Student: Which surface does this minibinder cover on its target, a glycoside hydrolase-type carbohydrate-binding protein from Eubacteriales?

The target sequence is: MNKIENNKLIIETTTKGVELINIYSKTENKELLWSGDSKFWGRHSPILFPIVGRLKDNETIIDSKLYNMNQHGFARDMEFNLIDKSINSTTYILKSNPKTKSFYPYDFELTIKYTLVDTTINIDWTVFNKSNKDMYFSIGAHPAFNIPFYDNESINDYFLKFECSKDINTYTLKGPFVSKKSEVKSIDILNLTPELFKNDALIYDNINKISICSKNNTSSIDIKFESFPFVGIWSPYYKESNSIAPFLCIEPWYGIADSIDSTKIFKDKLGINKLSNKETFTASYSITINQ

The 88-residue starting binder is: LEELKDMMESFTKNLPPEIKEAFREVFDEEYAEFEKDNSYGAADKFLKKLKKRHFKLIDKFAGEGKLTEEEAEDLKERLEQRQRQVLK

Co-folded model of the target and the binder:
Amino acid sequence: MNKIENNKLIIETTTKGVELINIYSKTENKELLWSGDSKFWGRHSPILFPIVGRLKDNETIIDSKLYNMNQHGFARDMEFNLIDKSINSTTYILKSNPKTKSFYPYDFELTIKYTLVDTTINIDWTVFNKSNKDMYFSIGAHPAFNIPFYDNESINDYFLKFECSKDINTYTLKGPFVSKKSEVKSIDILNLTPELFKNDALIYDNINKISICSKNNTSSIDIKFESFPFVGIWSPYYKESNSIAPFLCIEPWYGIADSIDSTKIFKDKLGINKLSNKETFTASYSITINQ
Amino acid sequence: LEELKDMMESFTKNLPPEIKEAFREVFDEEYAEFEKDNSYGAADKFLKKLKKRHFKLIDKFAGEGKLTEEEAEDLKERLEQRQRQVLK
């Protein structure tokens, strides 16, 4: 585990899955990131690579050969190497190896950098294609934030505030797969209720920023992900009690789950990214704590 | 590990004792095999087998009149939803 701190926050990252596992507010004396309590969901903030979501039948075709890959890809379950650390940053790398090639026949380097400045955590992704061919991939974030922020509140005291880049669409899931794309002009505020998640995640495109806000105070958590194609919003829904887990995921994605009409051909996958031989992909998002 | 056990407890909490025990027996048998499996994807394999066997139990109890057709479909939907949540 690698700890970075300043006078406002303490954050911790781990080599397994390059996961951010703590965002501790010194000013509020409070943990803001989901604890990974297996009663609800055993992860904190996994990085998703080289797919987001689930493949039809957990399989895909790359260069006419069949490969198996489980939901959200393999990176979240693999050990990254720490390659740099400063007073306010940590940098990790995962290099392709025989195990990754058994699922994903490309030579790649995946580099993740965490940087803490004041109350903002910057997360930088770099994907390098070492292959002698075009590489296809998705990459996503999956941070879970504790809600409510305070013990005397409920999920119904909270709302999301959106900043859109242009006209948006919603993507309806049937099971784990995208079944429908529906046009929506814009969204500004979404009041949180458990029922929002009864049919799994909410998915939008063309969003730049989401803020988790309380109706009772000015505290917020801002997730900024300009130029990301998609965002997922999720908590586990429990039908018996009409409730969700005590956290909310805001999930910026370069990619999306398979469509129900998937051909299983990886390069044709909905939302897939292409990276030419020896080229580099970069993307960045940030988490800002306002209290 | 605890996540799989907690899923089963939550899923069966309000079921009649006979049905709850039948589901637990299947869970315990498949979980023992899961604990021996160190391969990548062991949890996904476990959940697939568990679902298949639990669906057979649901159909059996429906055929015996211990579950209505509507109750059987609701249980299958809840089981699938729980398994998706665990895999997230």

Tutor: Mostly loops, including the target's stretches around Lys39, Asn70, Pro176, Asp200 and Glu240, which mix charged, polar and hydrophobic side chains. The structures and the effect of every mutation are computed rather than measured.

Student: Take the starting binder as the baseline. If R78E is the only difference, does binding stay the same?

Tutor: No, it is predicted to decrease. Arg78, on the binder's fourth helix, forms a salt bridge with the target's Glu240. Glutamate cannot be placed reliably, but it would bring two negative charges together, a likely reason for the loss. Arg78 stays.

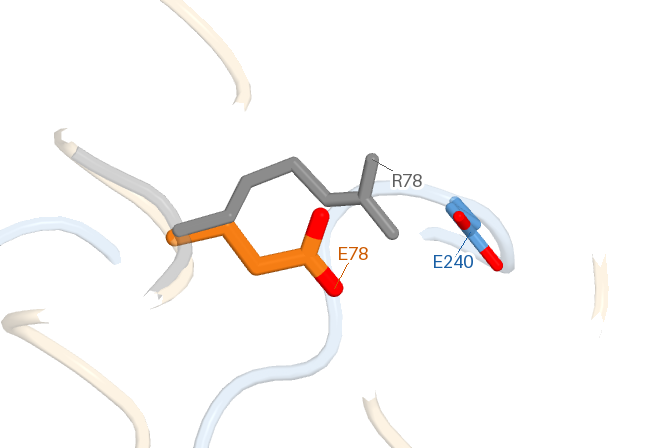
R78E beside the target's Glu240, with the old side chain gray, the new one orange and the target blue. Only one of the repeated predictions is pictured each time, with dashes for its possible hydrogen bonds; the discussion ignores those that don't recur across predictions.

Student: Does the E3S/E21K mutant show enhanced affinity over the baseline?

Tutor: Yes, predicted affinity rises, and it becomes the baseline. In the first helix, Glu3 rests against the target's Ser38 and hydrogen-bonds to the backbone of Gly42, while serine only grazes both. Position 21, in the second helix, has no lasting target contact either way. Elsewhere, binder Tyr40 gains contact with target Met69, while binder Asp44 and Arg84 lose their packing against Asn70 and Pro176, respectively. These shifts don't clearly explain the gain, and neither mutation can be credited alone.

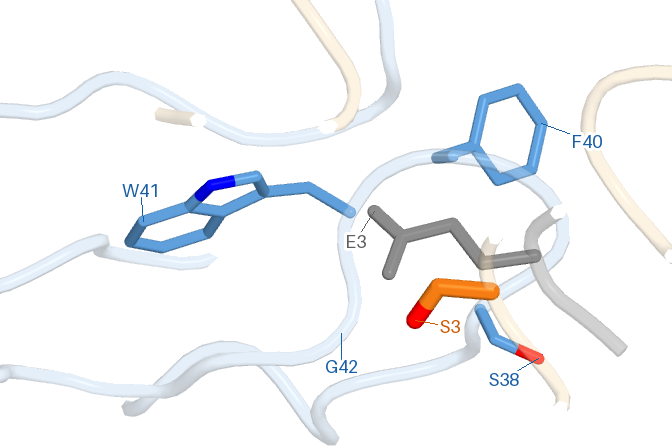
E3S with the target's Ser38, Phe40, Trp41 and Gly42.

Student: Does S10M impair binding?

Tutor: No, it improves modelled binding and is carried forward. Ser10, in the first helix, has no stable contact with the target, whereas methionine lies against the target's Lys39. Its long, flexible side chain probably reaches the hydrocarbon part of that lysine.

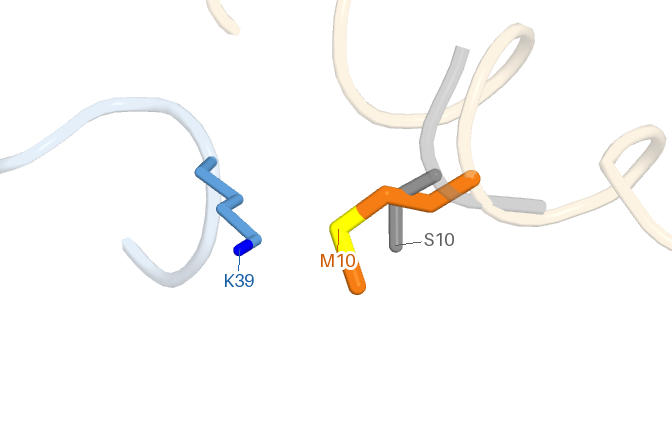
S10M with the target's Lys39.

Student: Would binding be unchanged with R78I alone?

Tutor: No, it is expected to fall, so arginine remains. Arg78 lies along the target's Lys239 and Glu240 and pairs with the latter's charge, while isoleucine just brushes Glu240. Binder Lys88 also loses a backbone hydrogen bond to target Trp41. Together with R78E, this suggests that position 78 needs reach and positive charge.

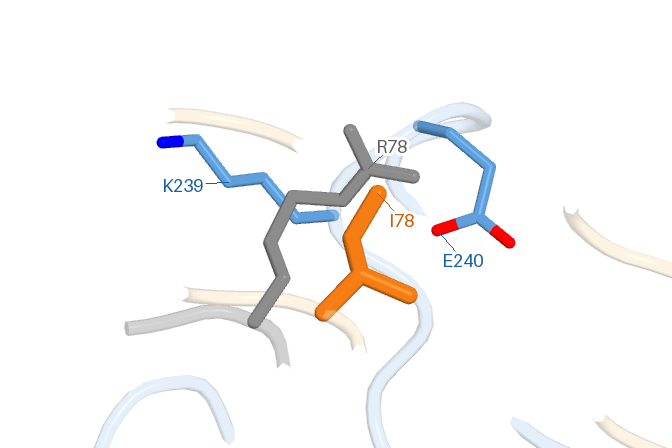
R78I with the target's Lys239 and Glu240.

Student: Is affinity enhanced in the L87D mutant?

Tutor: No, computed affinity is diminished, and Leu87 stays. This fourth-helix residue hydrogen-bonds through its backbone to the target's Arg76. Aspartate keeps that bond and adds salt bridges to target Arg43 and Arg76. Binder Ser3 settles against Ser38, but Lys88 loses its bond to Trp41. The contacts don't readily explain the decline, though the new charge pairs may not repay the cost of stripping water from aspartate.

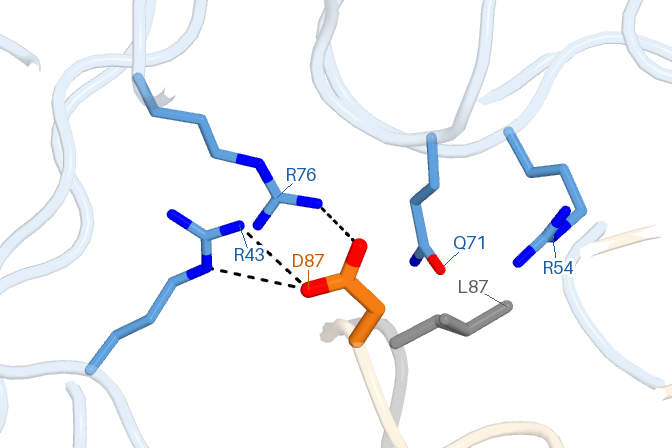
L87D with the target's Arg43, Arg54, Gln71 and Arg76.

Student: Does M10L weaken binding?

Tutor: Yes, in the prediction it does, so Met10 is kept. Leucine only skims the target's Lys39, where methionine fits closely, and the bond from binder Lys88 to Trp41 is again absent. Both side chains are hydrophobic, so methionine's longer, unbranched shape seems to matter.

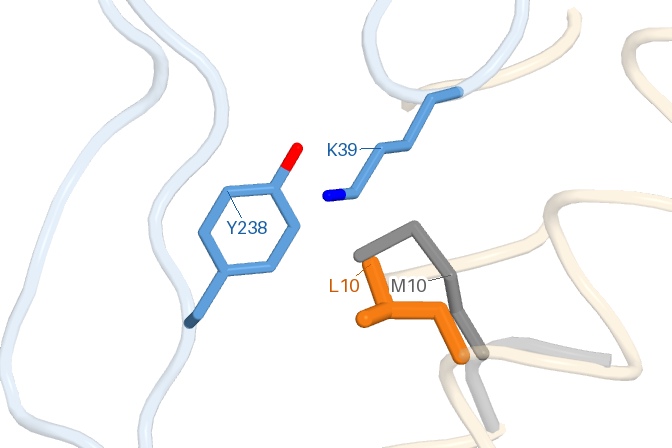
M10L with the target's Lys39 and Tyr238.

Student: With E2V/D6L as the only changes, does binding hold steady?

Tutor: No, predicted binding drops sharply, and neither is retained. In the first helix, Asp6 hydrogen-bonds to the target's Ser38 and nestles against Ser38 and Lys39. Leucine cannot make that side-chain bond and hardly meets either residue. Valine loses Glu2's faint contact with Ser38. Binder Ser3 gains packing there, while Tyr40 parts from target Met69. Losing the aspartate is a plausible cause, but the pair doesn't isolate it.

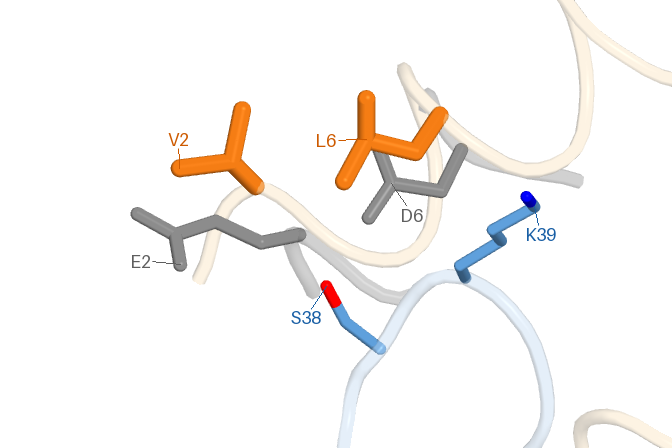
E2V/D6L with the target's Ser38 and Lys39.

Student: Does S3H bind more tightly than the baseline?

Tutor: No, it is modelled to bind less tightly, so Ser3 stays. Histidine leans on the target's Ser38, where serine only grazes Ser38 and Gly42, but binder Lys88 loses its bond to Trp41. A small side chain may suit this spot better, despite making less contact.

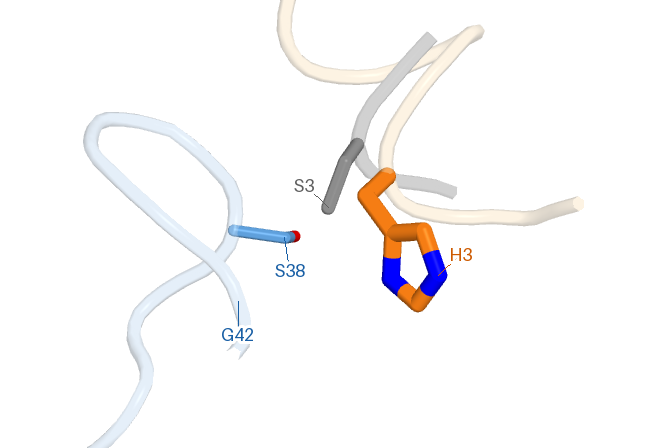
S3H with the target's Ser38 and Gly42.

Student: Is binding impaired by R84F?

Tutor: Yes, the predicted loss is large, and arginine is kept. Arg84, in the fourth helix, lies over the target's Gly175 and Pro176 and forms a salt bridge with Asp200. Phenylalanine preserves the packing and adds contact with target Arg54, but loses the salt bridge. A rigid, uncharged ring probably fits poorly among these charged neighbors.

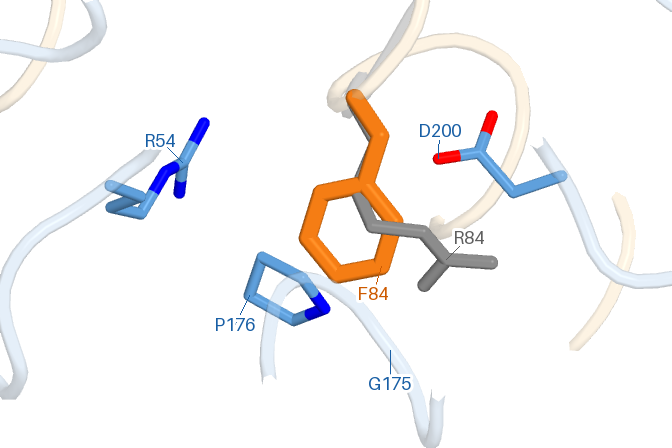
R84F with the target's Arg54, Gly175, Pro176 and Asp200.

Student: Would Y40S/R84L leave binding as it is?

Tutor: No, computed binding decreases, and the baseline stands. Tyr40, in a binder loop, sits against the target's Met69, Asn70 and Phe103 and hydrogen-bonds to the Asn70 backbone. Serine keeps only Phe103. Leu84 still meets target Gly175 and Pro176 but cannot pair with Asp200. Binder Ser3 also gains packing against Ser38, and Lys88 loses its Trp41 bond. Either mutation could be responsible. The decline is milder than with R84F, which suggests that the missing salt bridge is only part of phenylalanine's cost.

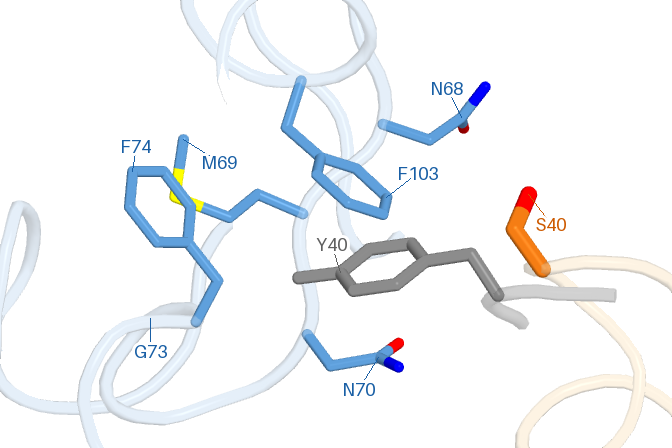
Y40S with the target's Asn68, Met69, Asn70, Gly73, Phe74 and Phe103.

Student: Does Y40P on its own enhance affinity?

Tutor: No, predicted affinity is lower, so Tyr40 remains. Proline likewise retains only the target's Phe103. Other contacts go too: binder Asp44's salt bridge with Arg54, Arg78's packing against Lys239, and Gln81's hydrogen bond to the Lys198 backbone. Tyrosine's ring and hydroxyl appear useful, and proline may also reshape the loop enough to shift the binder.

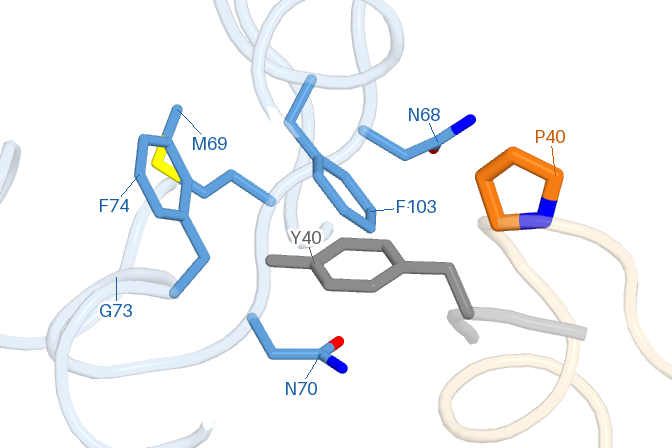
Y40P with the target's Asn68, Met69, Asn70, Gly73, Phe74 and Phe103.

Student: Does Q85F harm binding?

Tutor: Yes, it is expected to, and Gln85 stays. This fourth-helix glutamine rests on the target's Trp234 and Pro236 and hydrogen-bonds to the backbone of Tyr237. Phenylalanine extends the packing to Tyr237 and Tyr238 but gives up the bond. Binder Lys88 gains packing against Trp41, while Arg78 loses it against Lys239. The added surface apparently doesn't compensate for leaving a backbone group without its partner.

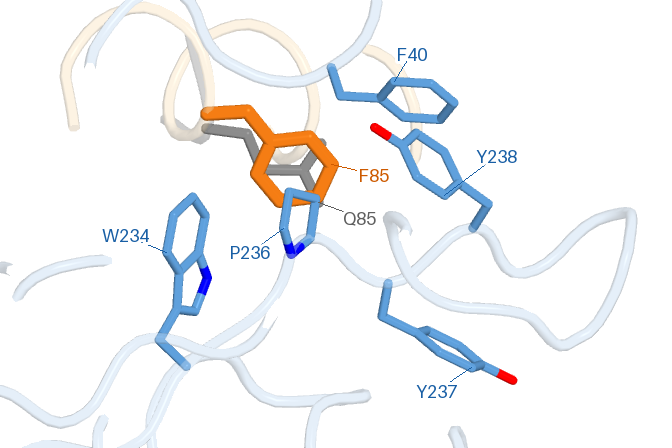
Q85F with the target's Phe40, Trp234, Pro236, Tyr237 and Tyr238.

Student: If E2N is the only difference, does binding remain the same?

Tutor: No, it is predicted to increase, giving a new baseline. At this first-helix position, glutamate and asparagine both make only glancing contact with the target's Ser38, so the contacts don't account for the gain.

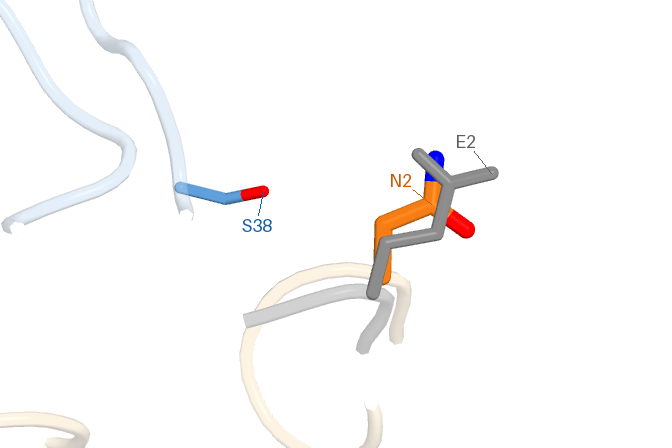
E2N with the target's Ser38.

Student: Does K88R show higher affinity than that baseline?

Tutor: No, modelled affinity is comparable, and Lys88 is retained. At the binder's C-terminus, either residue forms a salt bridge with the target's Asp200, lies against Trp234 and makes a backbone hydrogen bond to Arg76, so either long, positive side chain seems to serve. Arginine loses the Trp41 bond at no evident cost, which cautions against blaming earlier declines on that bond alone.

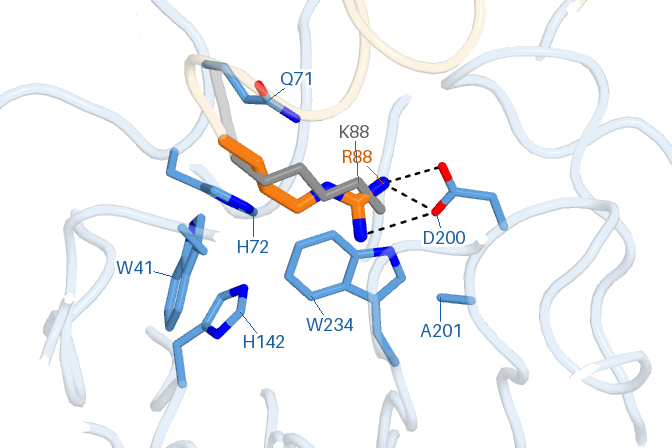
K88R with target residues including Trp41, Asp200 and Trp234.

Student: Does L1N impair binding?

Tutor: No, predicted binding improves, and the mutation joins the baseline. Neither leucine nor asparagine at the binder's N-terminus has a persistent target contact, so the interface offers no explanation. A polar residue might simply suit a free chain end.

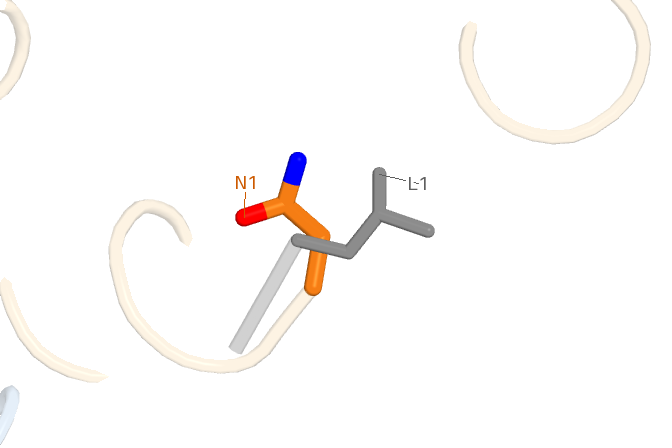
L1N, with no target residue close enough to be drawn.

Student: Which design comes out best overall?

Tutor: The L1N/E2N/E3S/S10M/E21K mutant, which has a confidently modelled interface and is predicted to bind far better than the start.

Its sequence is: NNSLKDMMEMFTKNLPPEIKKAFREVFDEEYAEFEKDNSYGAADKFLKKLKKRHFKLIDKFAGEGKLTEEEAEDLKERLEQRQRQVLK

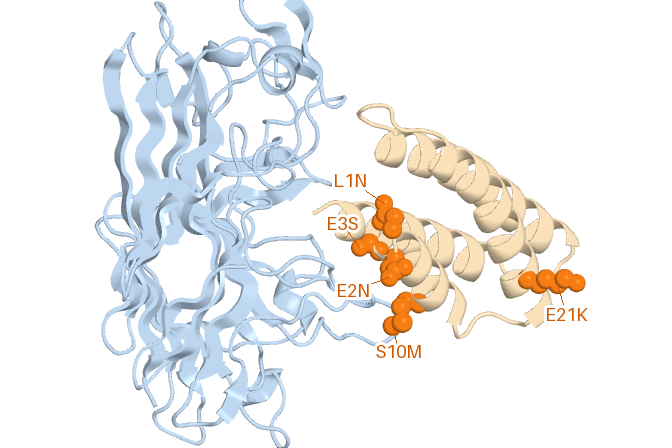
The whole final complex, with the target pale blue, the binder pale orange and side chains that differ from the start as orange spheres.

Student: What does this target want from a binder?

Tutor: The predictions favor complementary charges along the fourth helix and the tail. Binder Arg78 and Arg82 pair with target Glu240, binder Asp74 and Glu77 with Lys239, and lysine or arginine at 88 with Asp200. Arginine is also favored at 84, although in the final complex it retains only its packing against Gly175.

They also favor well-placed hydrogen bonds. Binder Gln81, Gln85 and Tyr40 reach the target's backbone at Lys198, Tyr237 and Asn70, with the tyrosine also covering Met69 and Phe103. Binder Asp44 engages Arg54 and Asn58, and the backbone of the last two residues holds Arg76. Of these, positions 44, 74, 77, 81 and 82 are supported by modelled contacts alone.

Near the target's Ser38 and Lys39, the favored binder has Asp6, a small Ser3 and a long, flexible Met10, preceded by asparagines at 1 and 2. The predictions argue against removing the positive charge at 78, placing phenylalanine at 84 or 85, replacing Tyr40 with a small residue, or putting aspartate at 87, even where the replacement makes more contacts.